Target, a response regulatory domain-containing protein from the Parcubacteria group: MKAFIIEDERMLLTALTAEFKKRGWEVVSAADGAEALALIRRRFQAHVVVLDLVLPKVDGFEVLRVLKGDPLLRKIPVVVLTNLSDETTIAAIVTAGGTDYMVKADYSLKETVGKIIEIAQRPKLNGEIKSQKPK

Starting design, a 75-residue minibinder: SRVVRRYLRSRPFRKLMAVVNAKLAPMSQAEQIVTLRRLIVVFRGLAAAAGGDRRLHHQASTRTWERMLREVEAQ

In silico complex, binder last:
Amino acid sequence: MKAFIIEDERMLLTALTAEFKKRGWEVVSAADGAEALALIRRRFQAHVVVLDLVLPKVDGFEVLRVLKGDPLLRKIPVVVLTNLSDETTIAAIVTAGGTDYMVKADYSLKETVGKIIEIAQRPKLNGEIKSQKPK
Amino acid sequence: SRVVRRYLRSRPFRKLMAVVNAKLAPMSQAEQIVTLRRLIVVFRGLAAAAGGDRRLHHQASTRTWERMLREVEAQ
């Protein structure tokens, strides 16, 4: 299983990478949106993308648009991992479609990676989100 | 109450509604239902992770999505 992690904060990227590897996952990473797009163009393969929206050079919204605009790439679940709490920005992400889950920074590292792995291993059901139980 | 009523009249909430309504408008009924269900799940998570007034704001937004979903389903 392979995760593509797009995160510009070096300490967080390192910590996420270590936790995924501890669980037997391979990791490919990009520290900015331009690097992310370059990797995507080079026969990209991943079971999940972990994406921060706030990135230098090319922002995470552009990366998300590219991932969801391609018929083959949009099959890959994308988990947006962001510190943004602005409701309007979050609603814009959700209403854009194809984004399966958004994980807030309030979770521990282990909880964050555990939820991402859970999303990546779901049965492939078109457009379905099962990240949180209602109630 | 007063916190929720003030929020529902606020500029941030009006901007939120404008964005959501604009995005939903071109969608089919089926697409609107799926999208509103996604909004509910996400905003419940935001409320669960927040405290104080922010939790109340997220809960109020969630109830708004729930009401809109009922309205779309009744068409």

The site centered on the target helix bearing Glu87, Thr88, Ile90, Ala91, Val94 and Thr95. The binder covered it mainly with its second and third helices, while its Tyr7, His58 and Ser61 hydrogen-bonded to the target's Glu87. All structures and binding changes here were computed by a model, not measured. Each round mutated the template, the best binder so far.

The first round tried S61D in the binder's fourth helix, where serine hydrogen-bonded to the target's Glu87. Predicted binding after the mutation was weaker. The model could not place the variant reliably; aspartate probably replaced a hydrogen-bond donor with a charge that repelled the glutamate.

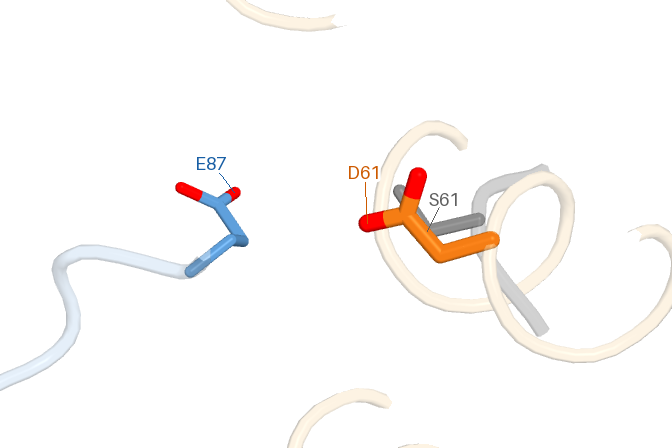
S61D near the target's Glu87, with the old side chain gray, the new one orange and target residues blue. Here and below, any dashes link polar atoms that lie close in one sampled model; the text counts only contacts that most of the models share.

Next came K15R in the second helix, where lysine lay against the target's Thr88. Carrying it, the binder formed a predicted interaction about as strong as the template's. Arginine kept that contact, suggesting that either long, basic side chain would serve, and the binder's Ala49 gained packing against the target's Asp106. The template was unchanged.

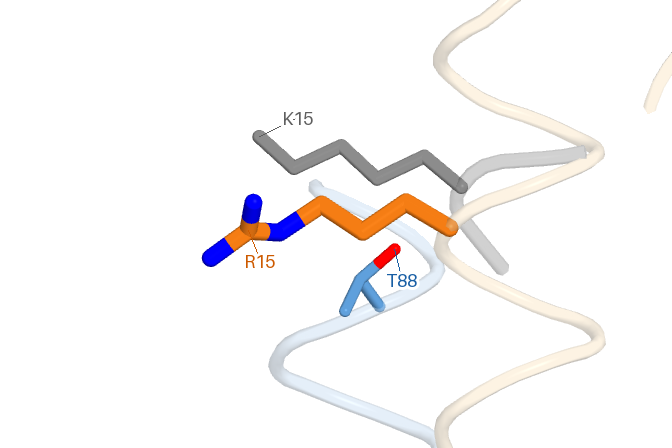
K15R near the target's Thr88.

K23P replaced another second-helix lysine, which rested on the target's Thr95. It was expected to weaken the complex greatly. No dependable binding mode emerged. Proline lacks the backbone NH that a helix relies on and likely distorted this one.

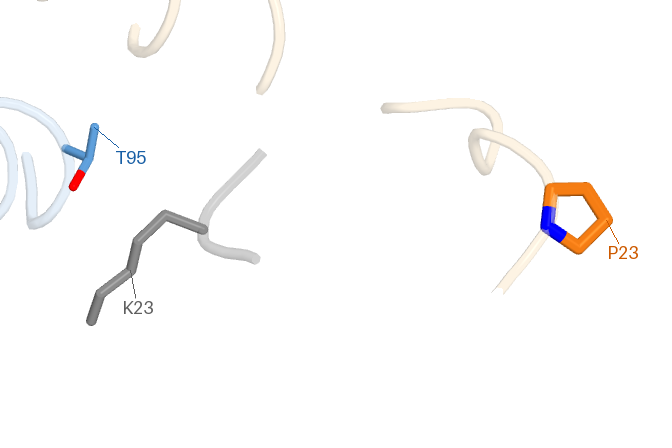
K23P, overlaid on the earlier pose, near the target's Thr95.

R38I changed a third-helix arginine that grazed the target's Val94, Gly97 and Gly98. The computed result was impaired binding. The arrangement of the complex became uncertain. Arginine's faint contacts hardly explained this, though a branched hydrocarbon may have suited the polar backbone at the end of the target helix poorly.

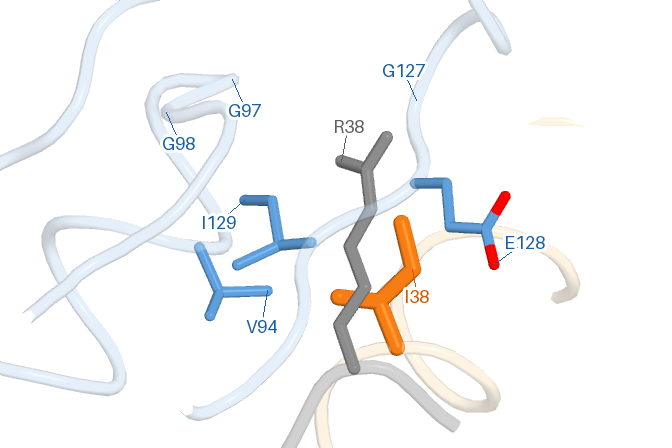
R38I with the target's Val94, Gly97, Gly98 and Gly127 to Ile129.

F43V shrank a third-helix residue that packed against the target's Glu87 and Ala91. It left the binder's modelled hold looser than the template's. The docking was uncertain, and valine was probably too short to fill the space the ring had occupied.

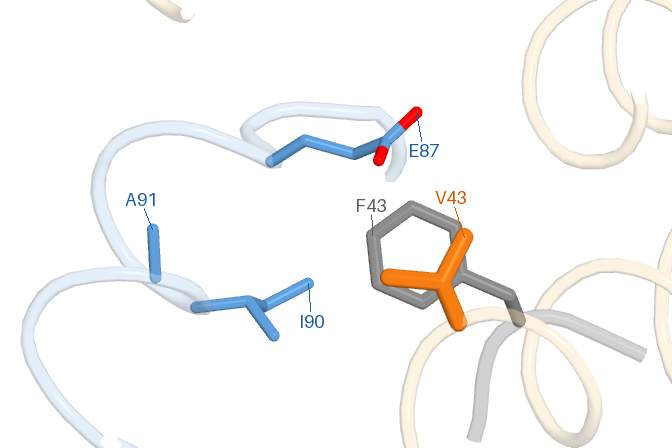
F43V with the target's Glu87, Ile90 and Ala91.

R38T returned to the arginine skimming the target's Val94, Gly97 and Gly98. Binding was predicted to be weaker. Again no trustworthy pose was found. Polar threonine fared like nonpolar isoleucine, suggesting that arginine's reach or charge mattered more than polarity alone.

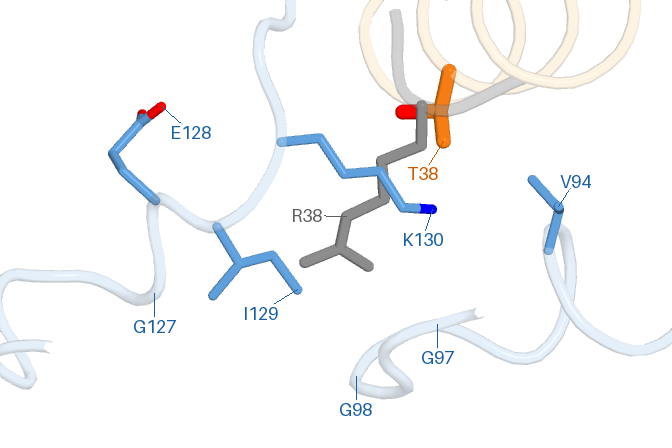
R38T with the target's Val94, Gly97, Gly98 and Gly127 to Lys130.

V19A trimmed a second-helix valine that contacted the target's Thr88 and Ala92. The variant's computed interaction roughly matched the template's. Alanine only brushed Thr88, so the valine's packing apparently contributed little. The starting design remained the template.

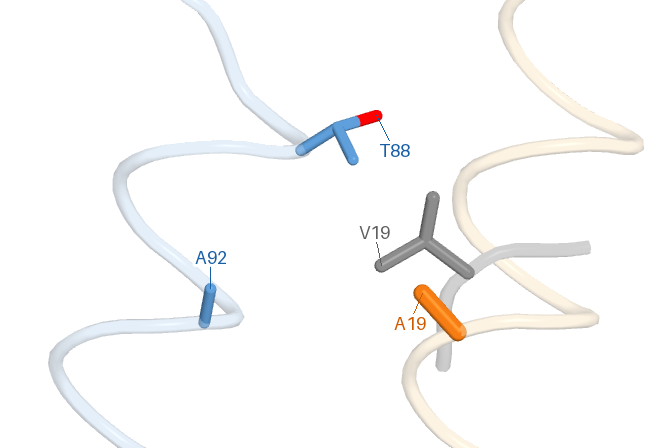
V19A with the target's Thr88 and Ala92.

A49R lengthened a third-helix residue that scarcely reached the target's Asp106. It was expected to strengthen the complex greatly, and the variant became the template. Arginine hydrogen-bonded to the backbone of the target's Asp106, packed against Asp106 and Tyr107, and formed a salt bridge with Glu111. The pose shifted, and the binder's Val34, Arg38 and Phe43 gained packing against the target's Ile129, Val94 and Ile90, respectively. A long, positive side chain probably anchored the helix to an acidic patch that alanine could not exploit.

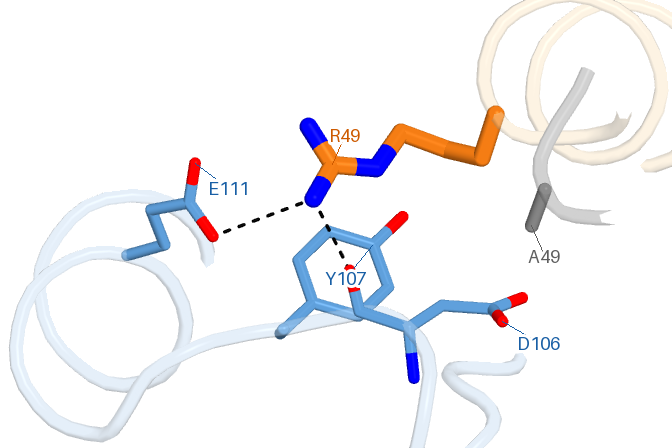
A49R with the target's Asp106, Tyr107 and Glu111.

L46K altered a third-helix leucine seated on the target's Ile90. A severe impairment of predicted binding followed. The model found no convincing pose, likely because lysine forced a charge into a hydrophobic contact.

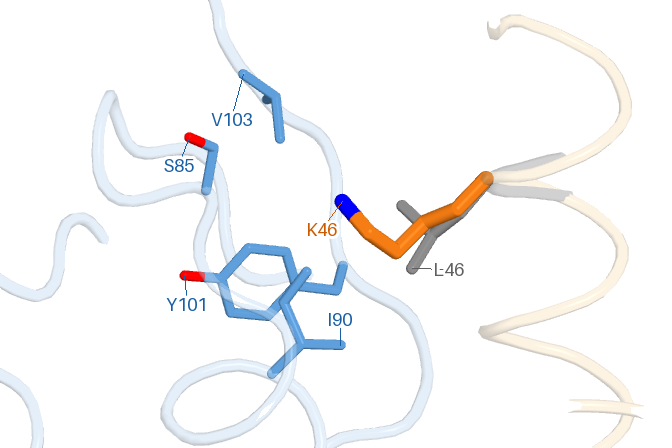
L46K, overlaid on the earlier pose, with the target's Ser85, Ile90, Tyr101 and Val103.

H57R replaced a fourth-helix histidine in marginal contact with the target's Glu87. It left the modelled hold tighter and was carried forward. Arginine stayed just as marginal, and the binder's Val34 lost its packing against the target's Ile129, so the contacts did not explain the gain.

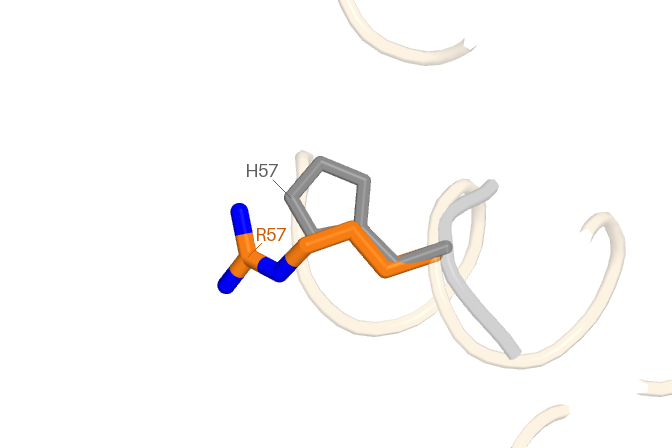
H57R, with no target residue close enough to be drawn.

F43D removed the ring that now packed against the target's Glu87 and Ile90. Predicted binding was far weaker. No reliable complex emerged. Like valine, aspartate gave up bulk, and it probably added two penalties: a charge against the target's isoleucine and repulsion from its glutamate.

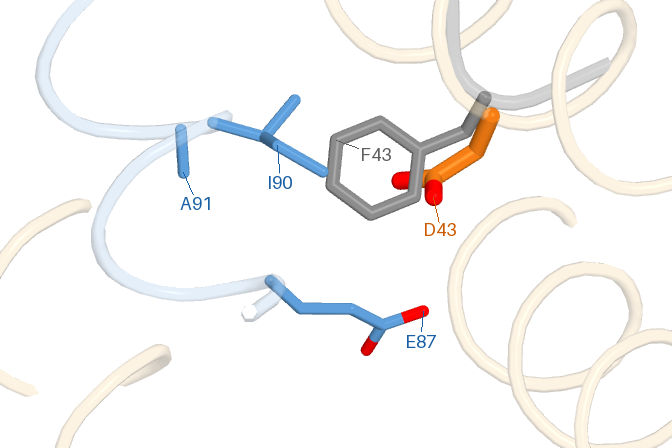
F43D, overlaid on the earlier pose, with the target's Glu87, Ile90 and Ala91.

R49F exchanged the arginine that engaged the target's Asp106, Tyr107 and Glu111. With it, the binder formed a much weaker computed interaction than the template did. Phenylalanine made no lasting target contact. The binder's Val42 gained packing against the target's Tyr101, while its Arg38 lost Val94. Losing the salt bridge and hydrogen bond was the likely cause.

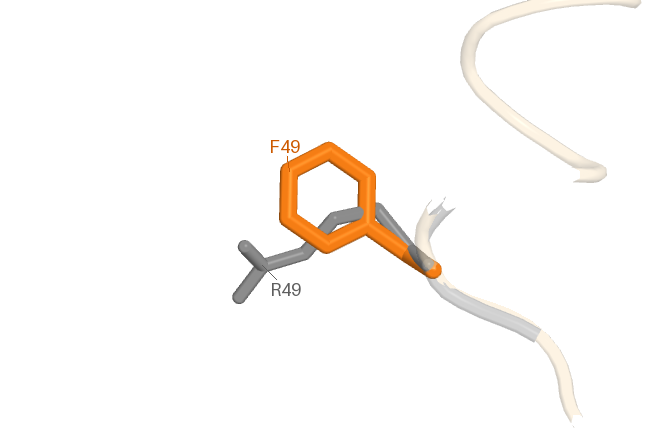
R49F, with the old binder laid onto the new pose and no target residue close enough to be drawn.

R49W put a larger ring in place of the same arginine and its contacts with the target's Asp106, Tyr107 and Glu111. It was expected to weaken the complex sharply. In a shifted pose, tryptophan packed against the target's Met102, Val103, Lys104 and Tyr107. The binder's Phe43 gained contact with the target's Ala91, but its Arg54 lost a salt bridge to Asp106. Broad packing apparently could not replace charge pairing here.

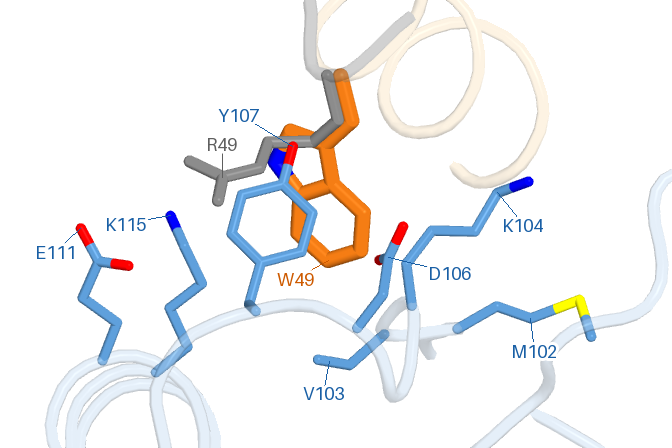
R49W with the target's Met102 to Lys104, Asp106, Tyr107, Glu111 and Lys115.

V41R changed a third-helix valine that had no consistent contact with the target. Predicted binding was enhanced, and this variant became the template. Arginine hydrogen-bonded to the backbone of the target's Thr99, despite lying near the like-charged Arg122. The binder's Arg38 gained a hydrogen bond to the backbone of the target's Val94, and its Tyr7 and Lys15 gained packing against the target's Glu87 and Thr88. These additions presumably outweighed any repulsion.

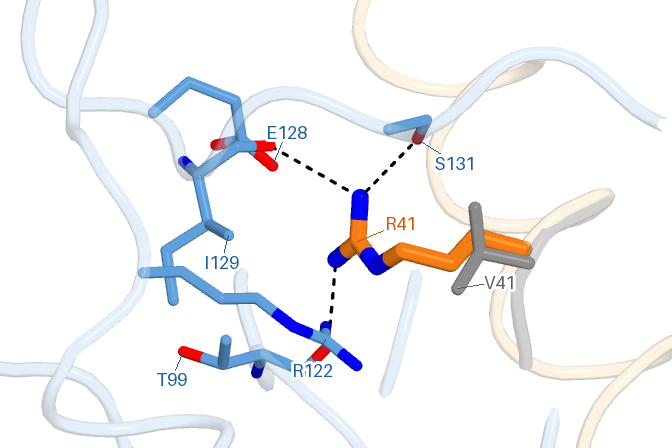
V41R with the target's Thr99, Arg122, Glu128, Ile129 and Ser131.

R38Y replaced the arginine that now packed against the target's Val94 and bonded to its backbone. It left the modelled hold looser. Tyrosine lay on the target's Gly98 and Thr99 instead. The binder gained packing against the target's Ala92, Thr95 and Asn126, but its Arg41 lost the Thr99 bond, and its Tyr7 and Leu46 lost packing against the target's Glu87 and Tyr101. As with isoleucine and threonine, the substitute probably lacked arginine's combination of flexible reach and a charged, hydrogen-donating tip.

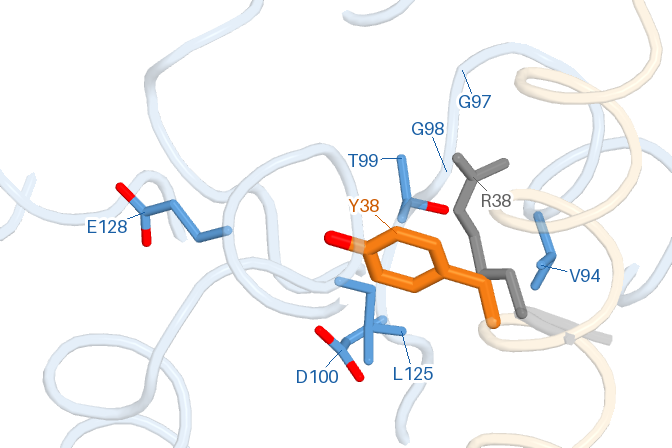
R38Y with the target's Val94, Gly97 to Asp100, Leu125 and Glu128.

R57L replaced the fourth-helix arginine at the fringe of the target's Glu87. Predicted binding was about the same, and the template was kept. Leucine was equally peripheral. Since a neutral residue did about as well, positive charge was unlikely to explain the earlier gain over histidine.

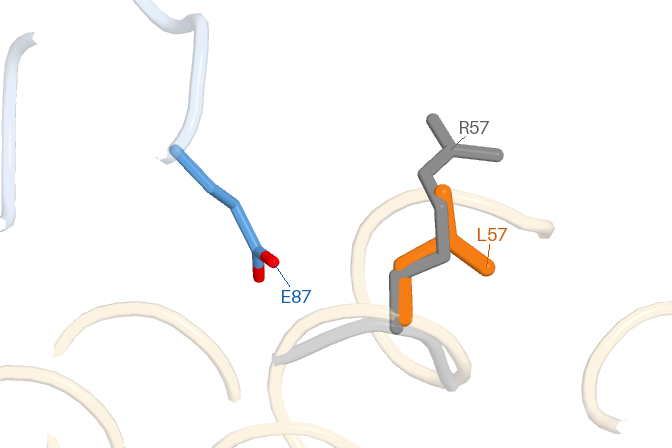
R57L near the target's Glu87.

The best design carried V41R/A49R/H57R and was predicted to bind far better than the starting one, with a confidently modelled interface: SRVVRRYLRSRPFRKLMAVVNAKLAPMSQAEQIVTLRRLIRVFRGLAARAGGDRRLRHQASTRTWERMLREVEAQ

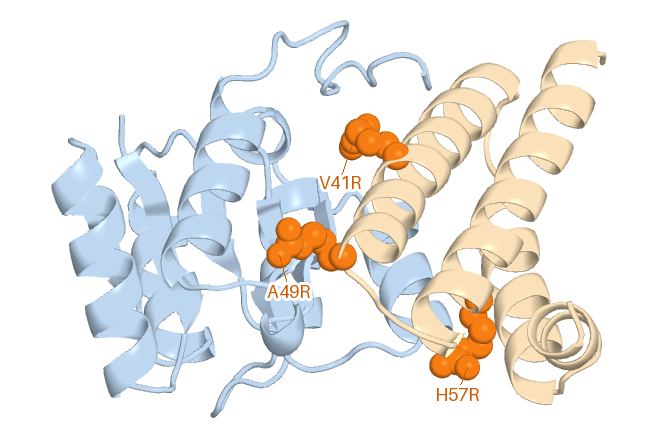
The final complex, with the target pale blue, the binder pale orange and side chains that differ from the start as orange spheres.

For this target, the predictions favored a hydrophobic center flanked by long, positive side chains. The binder's Leu39, Val42, Phe43 and Leu46 covered the target's Ile90, Ala91, Val94 and Tyr101, with bulk preferred at position 43. Arginine at binder position 49 gave the largest predicted gain, reaching the target's Asp106 and Glu111, while arginines at 38 and 41 bonded to the backbone of the target's Val94 and Thr99. The target's Glu87 was met by hydrogen-bonding partners at binder positions 7, 58 and 61. Binder position 15 tolerated arginine, 19 tolerated alanine, and 57 accepted arginine or leucine. The predictions disfavored acidic residues facing the target's Glu87 and, within the binder, charges at 43 or 46, aromatic rings in place of Arg49, each tested replacement of Arg38, and proline at 23.